The target was endoribonuclease YbeY from Francisellaceae.

Target sequence: MKRKLKMDNLNINFINDDEHPIPSQDLLLKCLQLVADKHHISHAEVNLNIVSNDEIQQINKQFRNKDKPTNIISFEFEKPQGLPDDIANDFLGDIVIAPAVLENEAKEQNKEINDHWQHIFIHGLLHLLGYDHQDDQEAEVMENLEIQLLAQLGIANPYIEQENQNGR

Starting minibinder sequence: MKKELFGEAELKYKNGTIIIIRLYKEKDTFIGYLEVEYGDKTVENEIDRDTEESLKLKAKRVFSQFKQLKGFESIKLLKDIFQ

Modelled complex:
């Protein structure tokens, strides 16, 4: 008897007007499920905007003052004071991804494209939950969590490959 | 202190919540507020305090996020800089 994995009350709103190639929705929903389970979140909604390199460069310039493409940008939902919980508890925020950047990164780093997508998407989801890497301690906490979640997907530690690329 | 309103949007939700976003010009700065009305309570939140261009970008992002929240019912644009 087959057990079907179900994603109760976890939703990704995909916005991909230019039909860029992306992984299956199931692959990305599994990432959201793992992050949600780790944080005891039973209801979550995320907007995922799929954009070109030029579009994400414009967003990066406007919001982060960096005039270059990047792989992902996360916009956390900042819940205002006074907002009832039943309105706001589910929405985590917006994620913007440029698939062409991820494709180039995966090639340069000798990574499977779907593995790289799941890493980068988990990274973005953690940012929506308030994780950051402004100092070494914060970075270590966030990276260790990413490694742990990726291991549950059968994905090797991406930061070991990063160390090898630095010629160690 | 004199503020000049140049942007305003009202969002209503099924549970009776009303969100009002207001953008003001105050001398050389631009200030955005988000007001939450629910029951007998009204709470004001500062969105941002920046240049006109930066504030408009932030306010449009915030407005778009609030349109996606559960129970969103309707909008009313009183000063139309959110389209």
């Amino acid at each position: 008897m087959k057990r079907k994995l179900k994603m109760d009350n976890l939703n990704i709103n995909f916005i991909n007007d230019d039909e860029h190639p992306i992984p299956s929705q199931d692959l990305l929903l599994k990432c959201l499920q793992l992050v949600a389970d780790k944080h005891h979140i039973s209801h979550a909604e995320v907007n995922l905007n799929i954009v070109s390199n030029d579009e994400i460069q414009q967003i990066n310039k406007q919001f982060r003052n960096k005039d270059k493409p990047t792989n992902i940008i996360s916009f956390e939902f900042e819940k205002p004071q006074g907002l009832p919980d039943d309105i706001a508890n589910d929405f985590l925020g917006d994620i913007v991804i440029a698939p062409a950047v991820l494709e180039n990164e995966a090639k340069e780093q000798n990574k499977e494209i779907n593995d790289h997508w799941q890493h980068i998407f988990i990274h973005g989801l953690l940012h929506l939950l308030g994780y950051d890497h402004q100092d070494d301690q914060e970075a270590e906490v966030m990276e260790n969590l990413e490694i742990q979640l990726l291991a549950q997907l059968g994905i090797a530690n991406p930061y070991i490959e990063q160390e090898n690329q630095n010629g160690r | 202190m004199k503020k000049e309103l140049f942007g305003e949007a009202e969002l209503k939700y099924k549970n009776g919540t009303i969100i009002i976003i207001r953008l003001y010009k105050e001398k050389d700065t631009f200030i955005g507020y988000l007001e939450v009305e629910y029951g007998d309570k009204t709470v004001e939140n500062e969105i941002d305090r920046d240049t006109e261009e930066s504030l408009k970008l932030k306010a449009k992002r915030v407005f778009s996020q609030f349109k996606q929240l559960k129970g969103f019912e309707s909008i009313k644009l009183l000063k139309d800089i959110f389209q």

All structures and binding effects described here were computed, and none was measured.

The first mutant, Q65T, outperformed the starting design in silico and became the current lead. On the binder's helix, Gln65 had packed against target Phe77, Phe91 and Asp94 and hydrogen-bonded to Asp94. Threonine gave up Phe77, kept the rest and added a backbone hydrogen bond to target Asn47. A shorter polar side chain probably let the helix settle closer while still satisfying the aspartate.

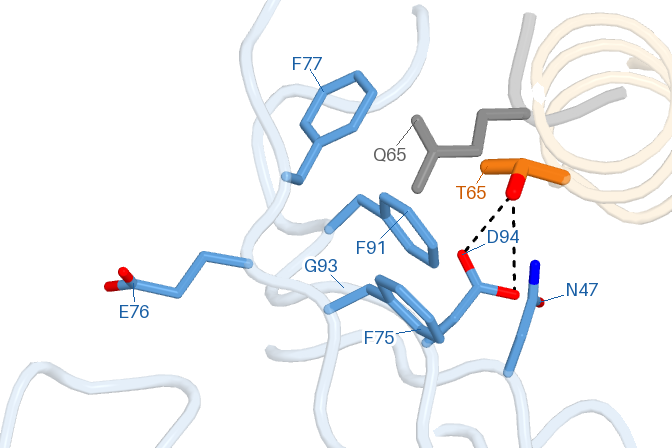
Q65T is shown with the old side chain in gray, the new one in orange and target residues, including Asn47, Phe91 and Asp94, in blue. In every panel, a dashed line is a polar contact in that particular model; some don't hold up in repeat predictions, and the text doesn't count them.

With L57T, predicted affinity fell sharply. This helix position touched target Gln62 before and after, but binder Thr65 lost its backbone bond to target Asn47. Threonine offers less nonpolar surface than leucine and is less favorable in a helix, either of which may have mattered here.

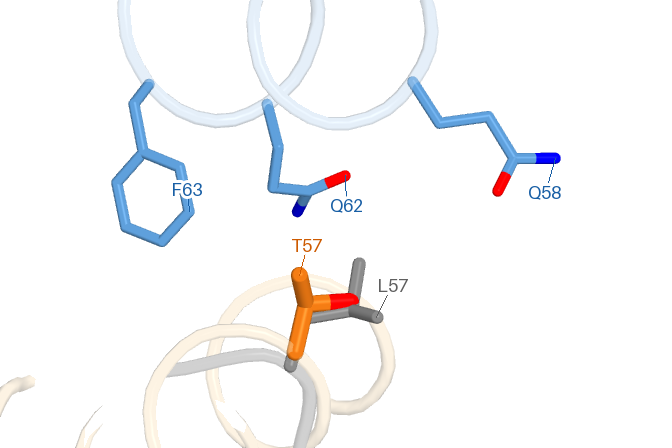
L57T is shown beside target Gln58, Gln62 and Phe63.

V43T+L69F ranked lower than the current lead. On the binder's fourth strand, Thr43 retained valine's contacts with target Gln81 and Gly82. In the loop after the helix, Leu69 had touched only target Phe91, whereas phenylalanine also reached Phe77, Ile87 and Ala88. The bond to target Asn47 disappeared, however, so the extra packing may have come at the cost of helix placement.

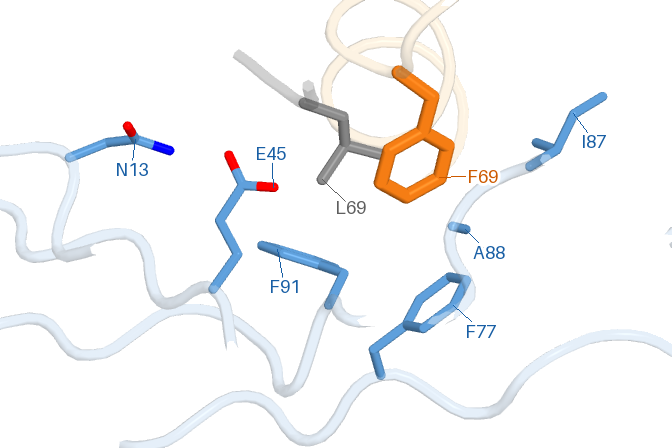
L69F is shown among target Phe77, Ile87, Ala88 and Phe91.

Predicted binding was much weaker for F66K+Q68H. On the helix, Lys66 lay against target Phe77 and Pro80, as phenylalanine had. His68 kept glutamine's contact with target Ile15 and reached Asn47, but lacked the backbone bond to target Asn13. Placing a charge against two nonpolar rings was a plausible cause, although this mutant alone could not separate the mutations.

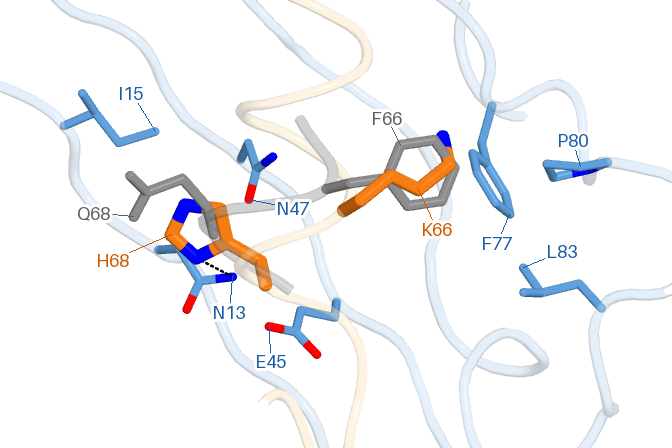
F66K+Q68H is shown with target Asn13, Ile15, Phe77 and Pro80.

V43T alone left predicted affinity essentially unchanged and was not retained. The similarly shaped valine and threonine both rested against target Gln81 and Gly82. This pointed to L69F as the likely liability in the earlier pair.

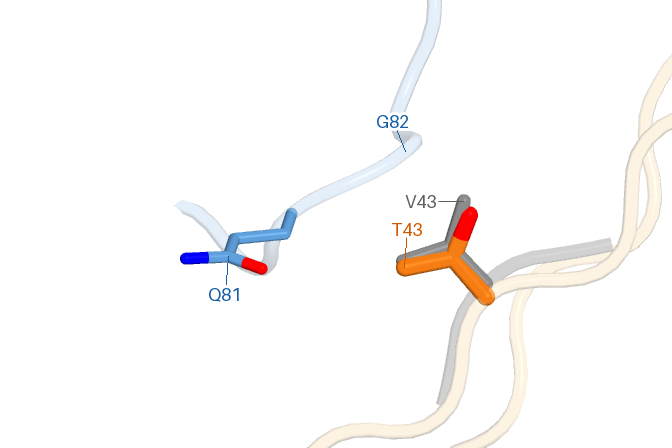
V43T is shown next to target Gln81 and Gly82.

The Y38E mutant underperformed the current lead in silico. Glutamate on the third strand still touched target Pro84, but neighboring binder Val36 lost target Leu83, and the bond to target Asn47 was also lost. Aromatic rings stack well on proline, and a flexible, charged side chain was probably a poor substitute.

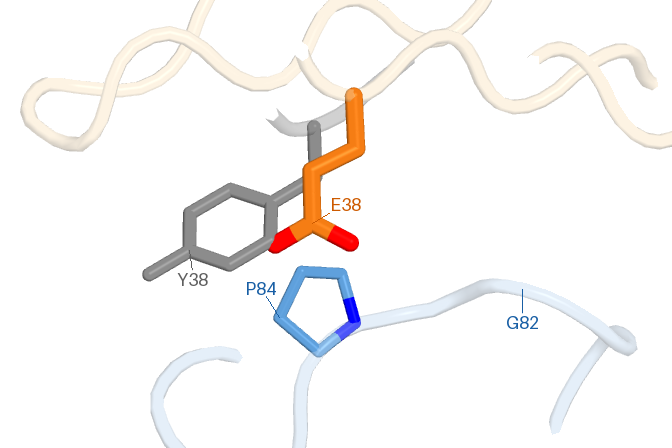
Y38E is shown near target Gly82 and Pro84.

The modelled interface deteriorated greatly with T65R. Arginine formed a salt bridge with target Asp94 and hydrogen bonds to the backbone of target Phe75 and Glu76, but lacked threonine's bond to Asn47. Binder Thr17 and Lys58 also lost target Pro84 and Phe63, respectively. The new polar contacts apparently did not repay the cost of accommodating a long side chain.

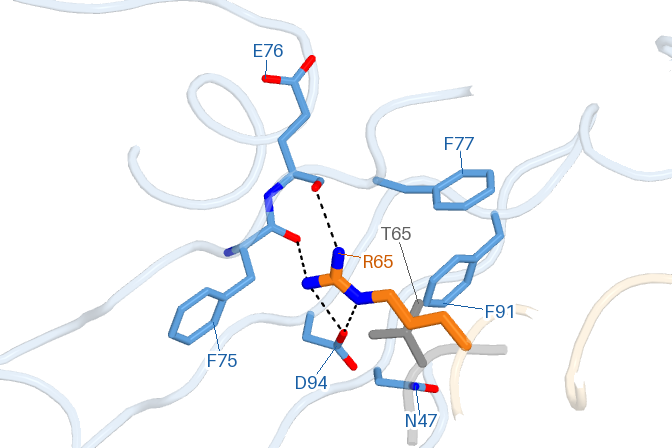
T65R is shown with target Asn47, Phe75, Glu76 and Asp94.

L69D ranked far below the current lead. Aspartate traded leucine's contact with target Phe91 for one with Ile87 and a hydrogen bond to the Ala88 backbone, while binder Thr65 lost its bonds to target Asn47 and Asp94. A carboxylate is costly to strip of water and probably suited this largely hydrophobic patch poorly.

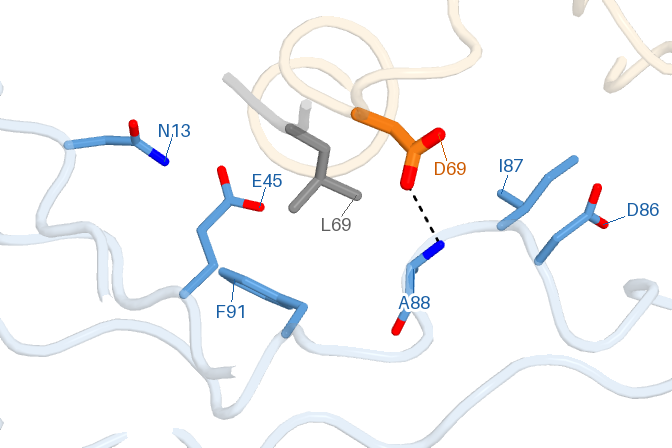
L69D is shown beside target Ile87, Ala88 and Phe91.

For N45S+L57N, predicted binding was weaker. On the fourth strand, Asn45 had packed against target Pro80 and Gln81 and hydrogen-bonded to the Gln81 backbone, whereas serine scarcely reached either residue. Binder Asn57 kept target Gln62 and added Phe63. The lost strand contacts, the removal of leucine from the helix, or both could have been responsible.

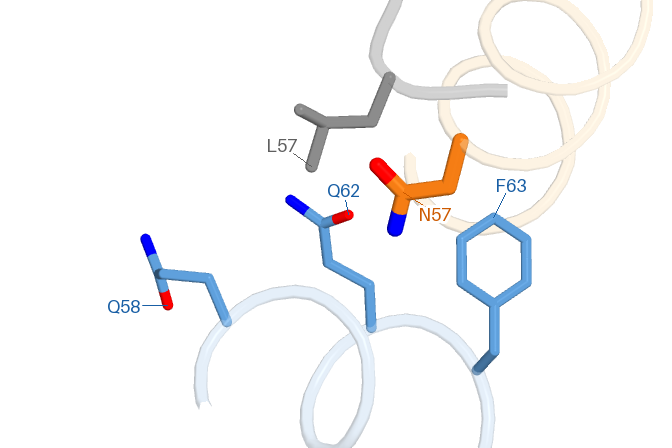
L57N is shown with target Gln58, Gln62 and Phe63.

Predicted affinity rose with Q68H alone, and this mutant, which also carried Q65T, became the current lead. Like glutamine, histidine made a backbone bond to target Asn13 and packed against Ile15. The only change elsewhere was that binder Thr17 lost target Ile87, so the contacts did not explain the gain. The result did implicate F66K in the earlier decline of F66K+Q68H.

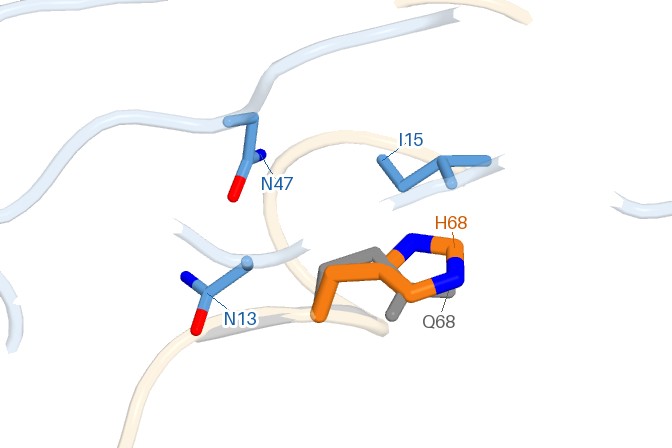
Q68H is shown near target Asn13, Ile15 and Asn47.

T17R+F66E severely underperformed in silico. Thr17, on the second strand, had touched target Pro84, and binder Phe66 had covered target Phe77 and Pro80. The mutant could not be placed reliably on the target, leaving its contacts unknown. Both mutations introduced charge where the binder had met nonpolar surface, although their separate effects were unresolved.

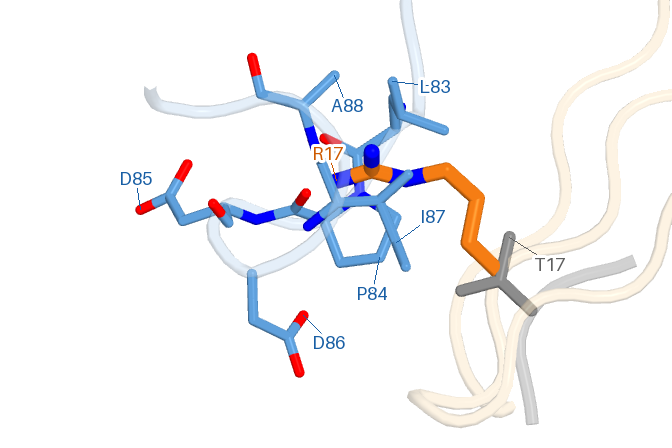
T17R is shown near target Pro84, Asp86 and Ile87, with the mutant laid onto the earlier design's pose.

S64K ranked about level with the current lead and was not kept. Ser64 on the helix only grazed target Ile15, Asn47 and Asn49, and lysine added an equally marginal approach to Glu55. Neither side chain appeared to contribute much.

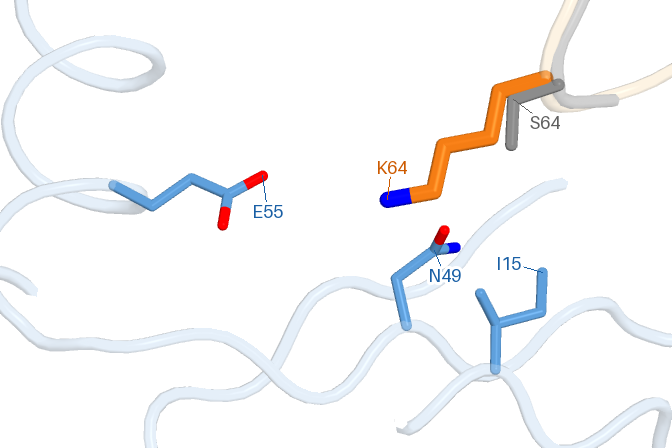
S64K is shown with target Ile15, Asn49 and Glu55.

With R61F+L69M, the modelled interface improved, and both mutations entered the current lead. On the helix, Phe61 kept arginine's contacts with target Phe63 and Phe75 and added Asp94 and Val96. Met69 extended leucine's reach from target Phe91 to Phe77 and Ile87, and binder Lys70 gained a salt bridge with target Asp90. The ring plausibly suited its aromatic neighbors, while flexible methionine may have fitted where rigid phenylalanine had not. Neither mutation was tested alone, so the gain could be credited only to the pair.

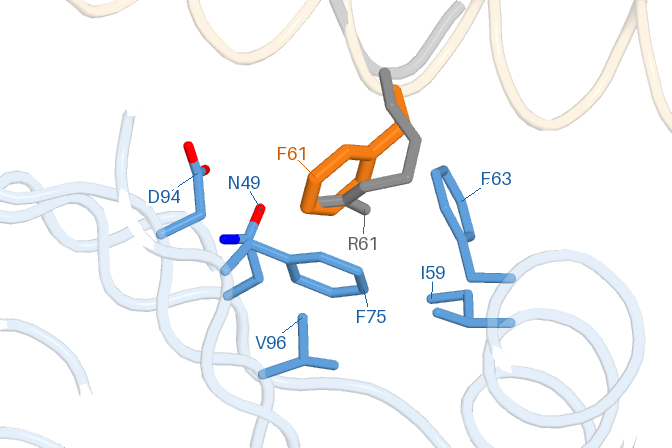
R61F is shown among target Phe63, Phe75, Asp94 and Val96.

Predicted binding held steady with V36T, which was not carried forward. Threonine on the third strand preserved valine's packing against target Gly82 and Leu83 and added a hydrogen bond to the Gln81 backbone. That bond may merely have offset the hydroxyl's lost interactions with water.

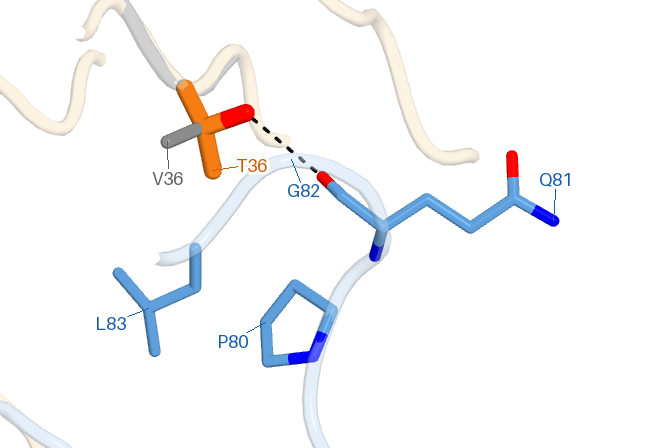
V36T is shown alongside target Gln81, Gly82 and Leu83.

T65F caused a steep fall in predicted affinity. Phenylalanine packed against target Phe77 and Phe91 but made neither of threonine's bonds to Asn47 and Asp94. Binder Phe61 also lost target Phe63, and binder His68 lost its bond to target Asn13. As with arginine, bulk at this position seemed to displace the helix.

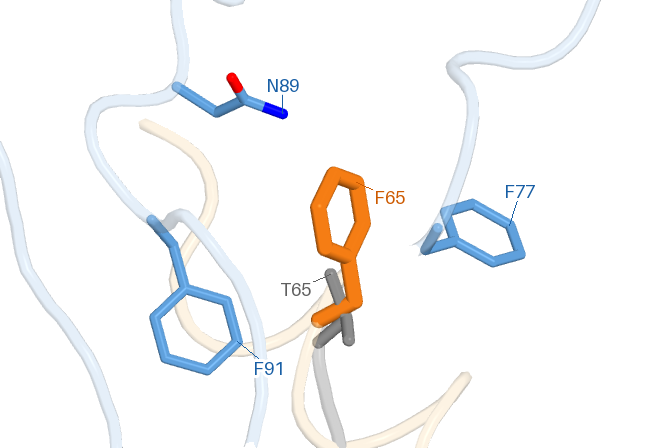
T65F is shown with target Phe77, Asn89 and Phe91, with the old binder laid onto the new pose.

N45F+F61K ranked much lower than the current lead. Binder Phe45 still touched target Pro80 and Gln81 but could not supply asparagine's hydrogen bond, and nearby Val43 lost target Gln81 and Gly82. Binder Lys61 retained target Phe63 and Phe75 but no longer reached Asp94 or Val96. Contacts thus thinned on both the strand and the helix, and either change could have dominated.

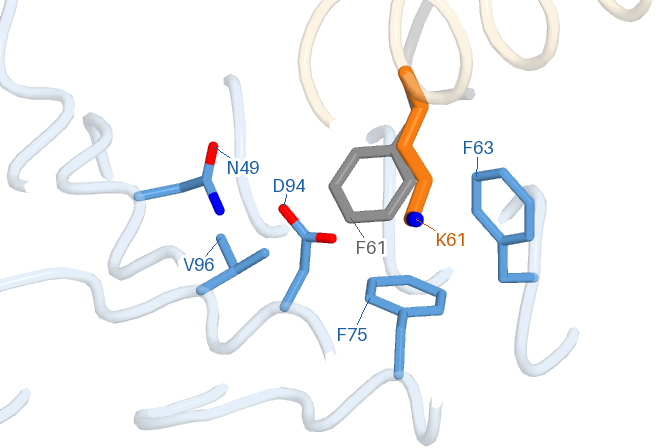
F61K is shown beside target Phe63, Phe75, Asp94 and Val96.

The best design overall was Q65T+Q68H+R61F+L69M. It ranked far higher than the starting design, and its interface was predicted with confidence.

Final sequence: MKKELFGEAELKYKNGTIIIIRLYKEKDTFIGYLEVEYGDKTVENEIDRDTEESLKLKAKFVFSTFKHMKGFESIKLLKDIFQ

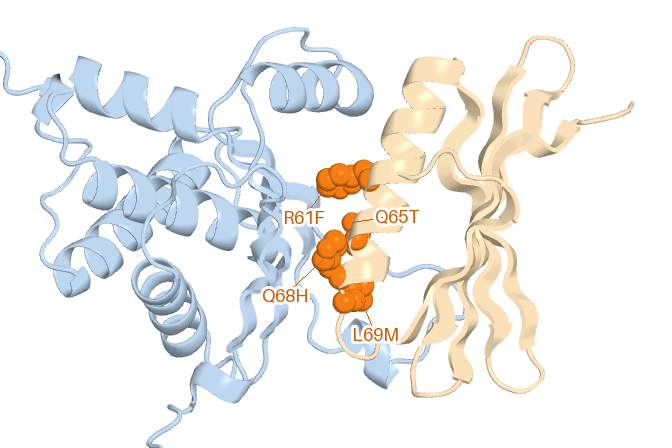
The final complex is shown with the target in pale blue, the binder in pale orange and the side chains that differ from the start as orange spheres.

Taken together, the predictions favored a binder helix with hydrophobic side chains around one small polar residue. That residue was Thr65, bonded to target Asn47 and Asp94. Around it, binder Phe61 met target Phe63, Phe75 and Val96, binder Phe66 met target Phe77 and Pro80, and binder Met69 met target Phe77, Ile87 and Phe91, with Phe61 and Met69 supported only as a pair. Leucine was preferred at binder position 57 and, for unclear reasons, histidine at 68. Along the target loop from Pro80 to Pro84, the favored designs kept an aromatic residue at binder position 38 and a hydrogen-bonding asparagine at 45, while the substitutions tried at 36, 43 and 64 made little difference.

The predictions argued against bulky residues at binder position 65, phenylalanine or aspartate at 69, threonine at 57, glutamate at 38 and, on the evidence of double mutants, charge at 66. Added contacts generally did not help when they came with the loss of the helix's existing hydrogen bonds to the target.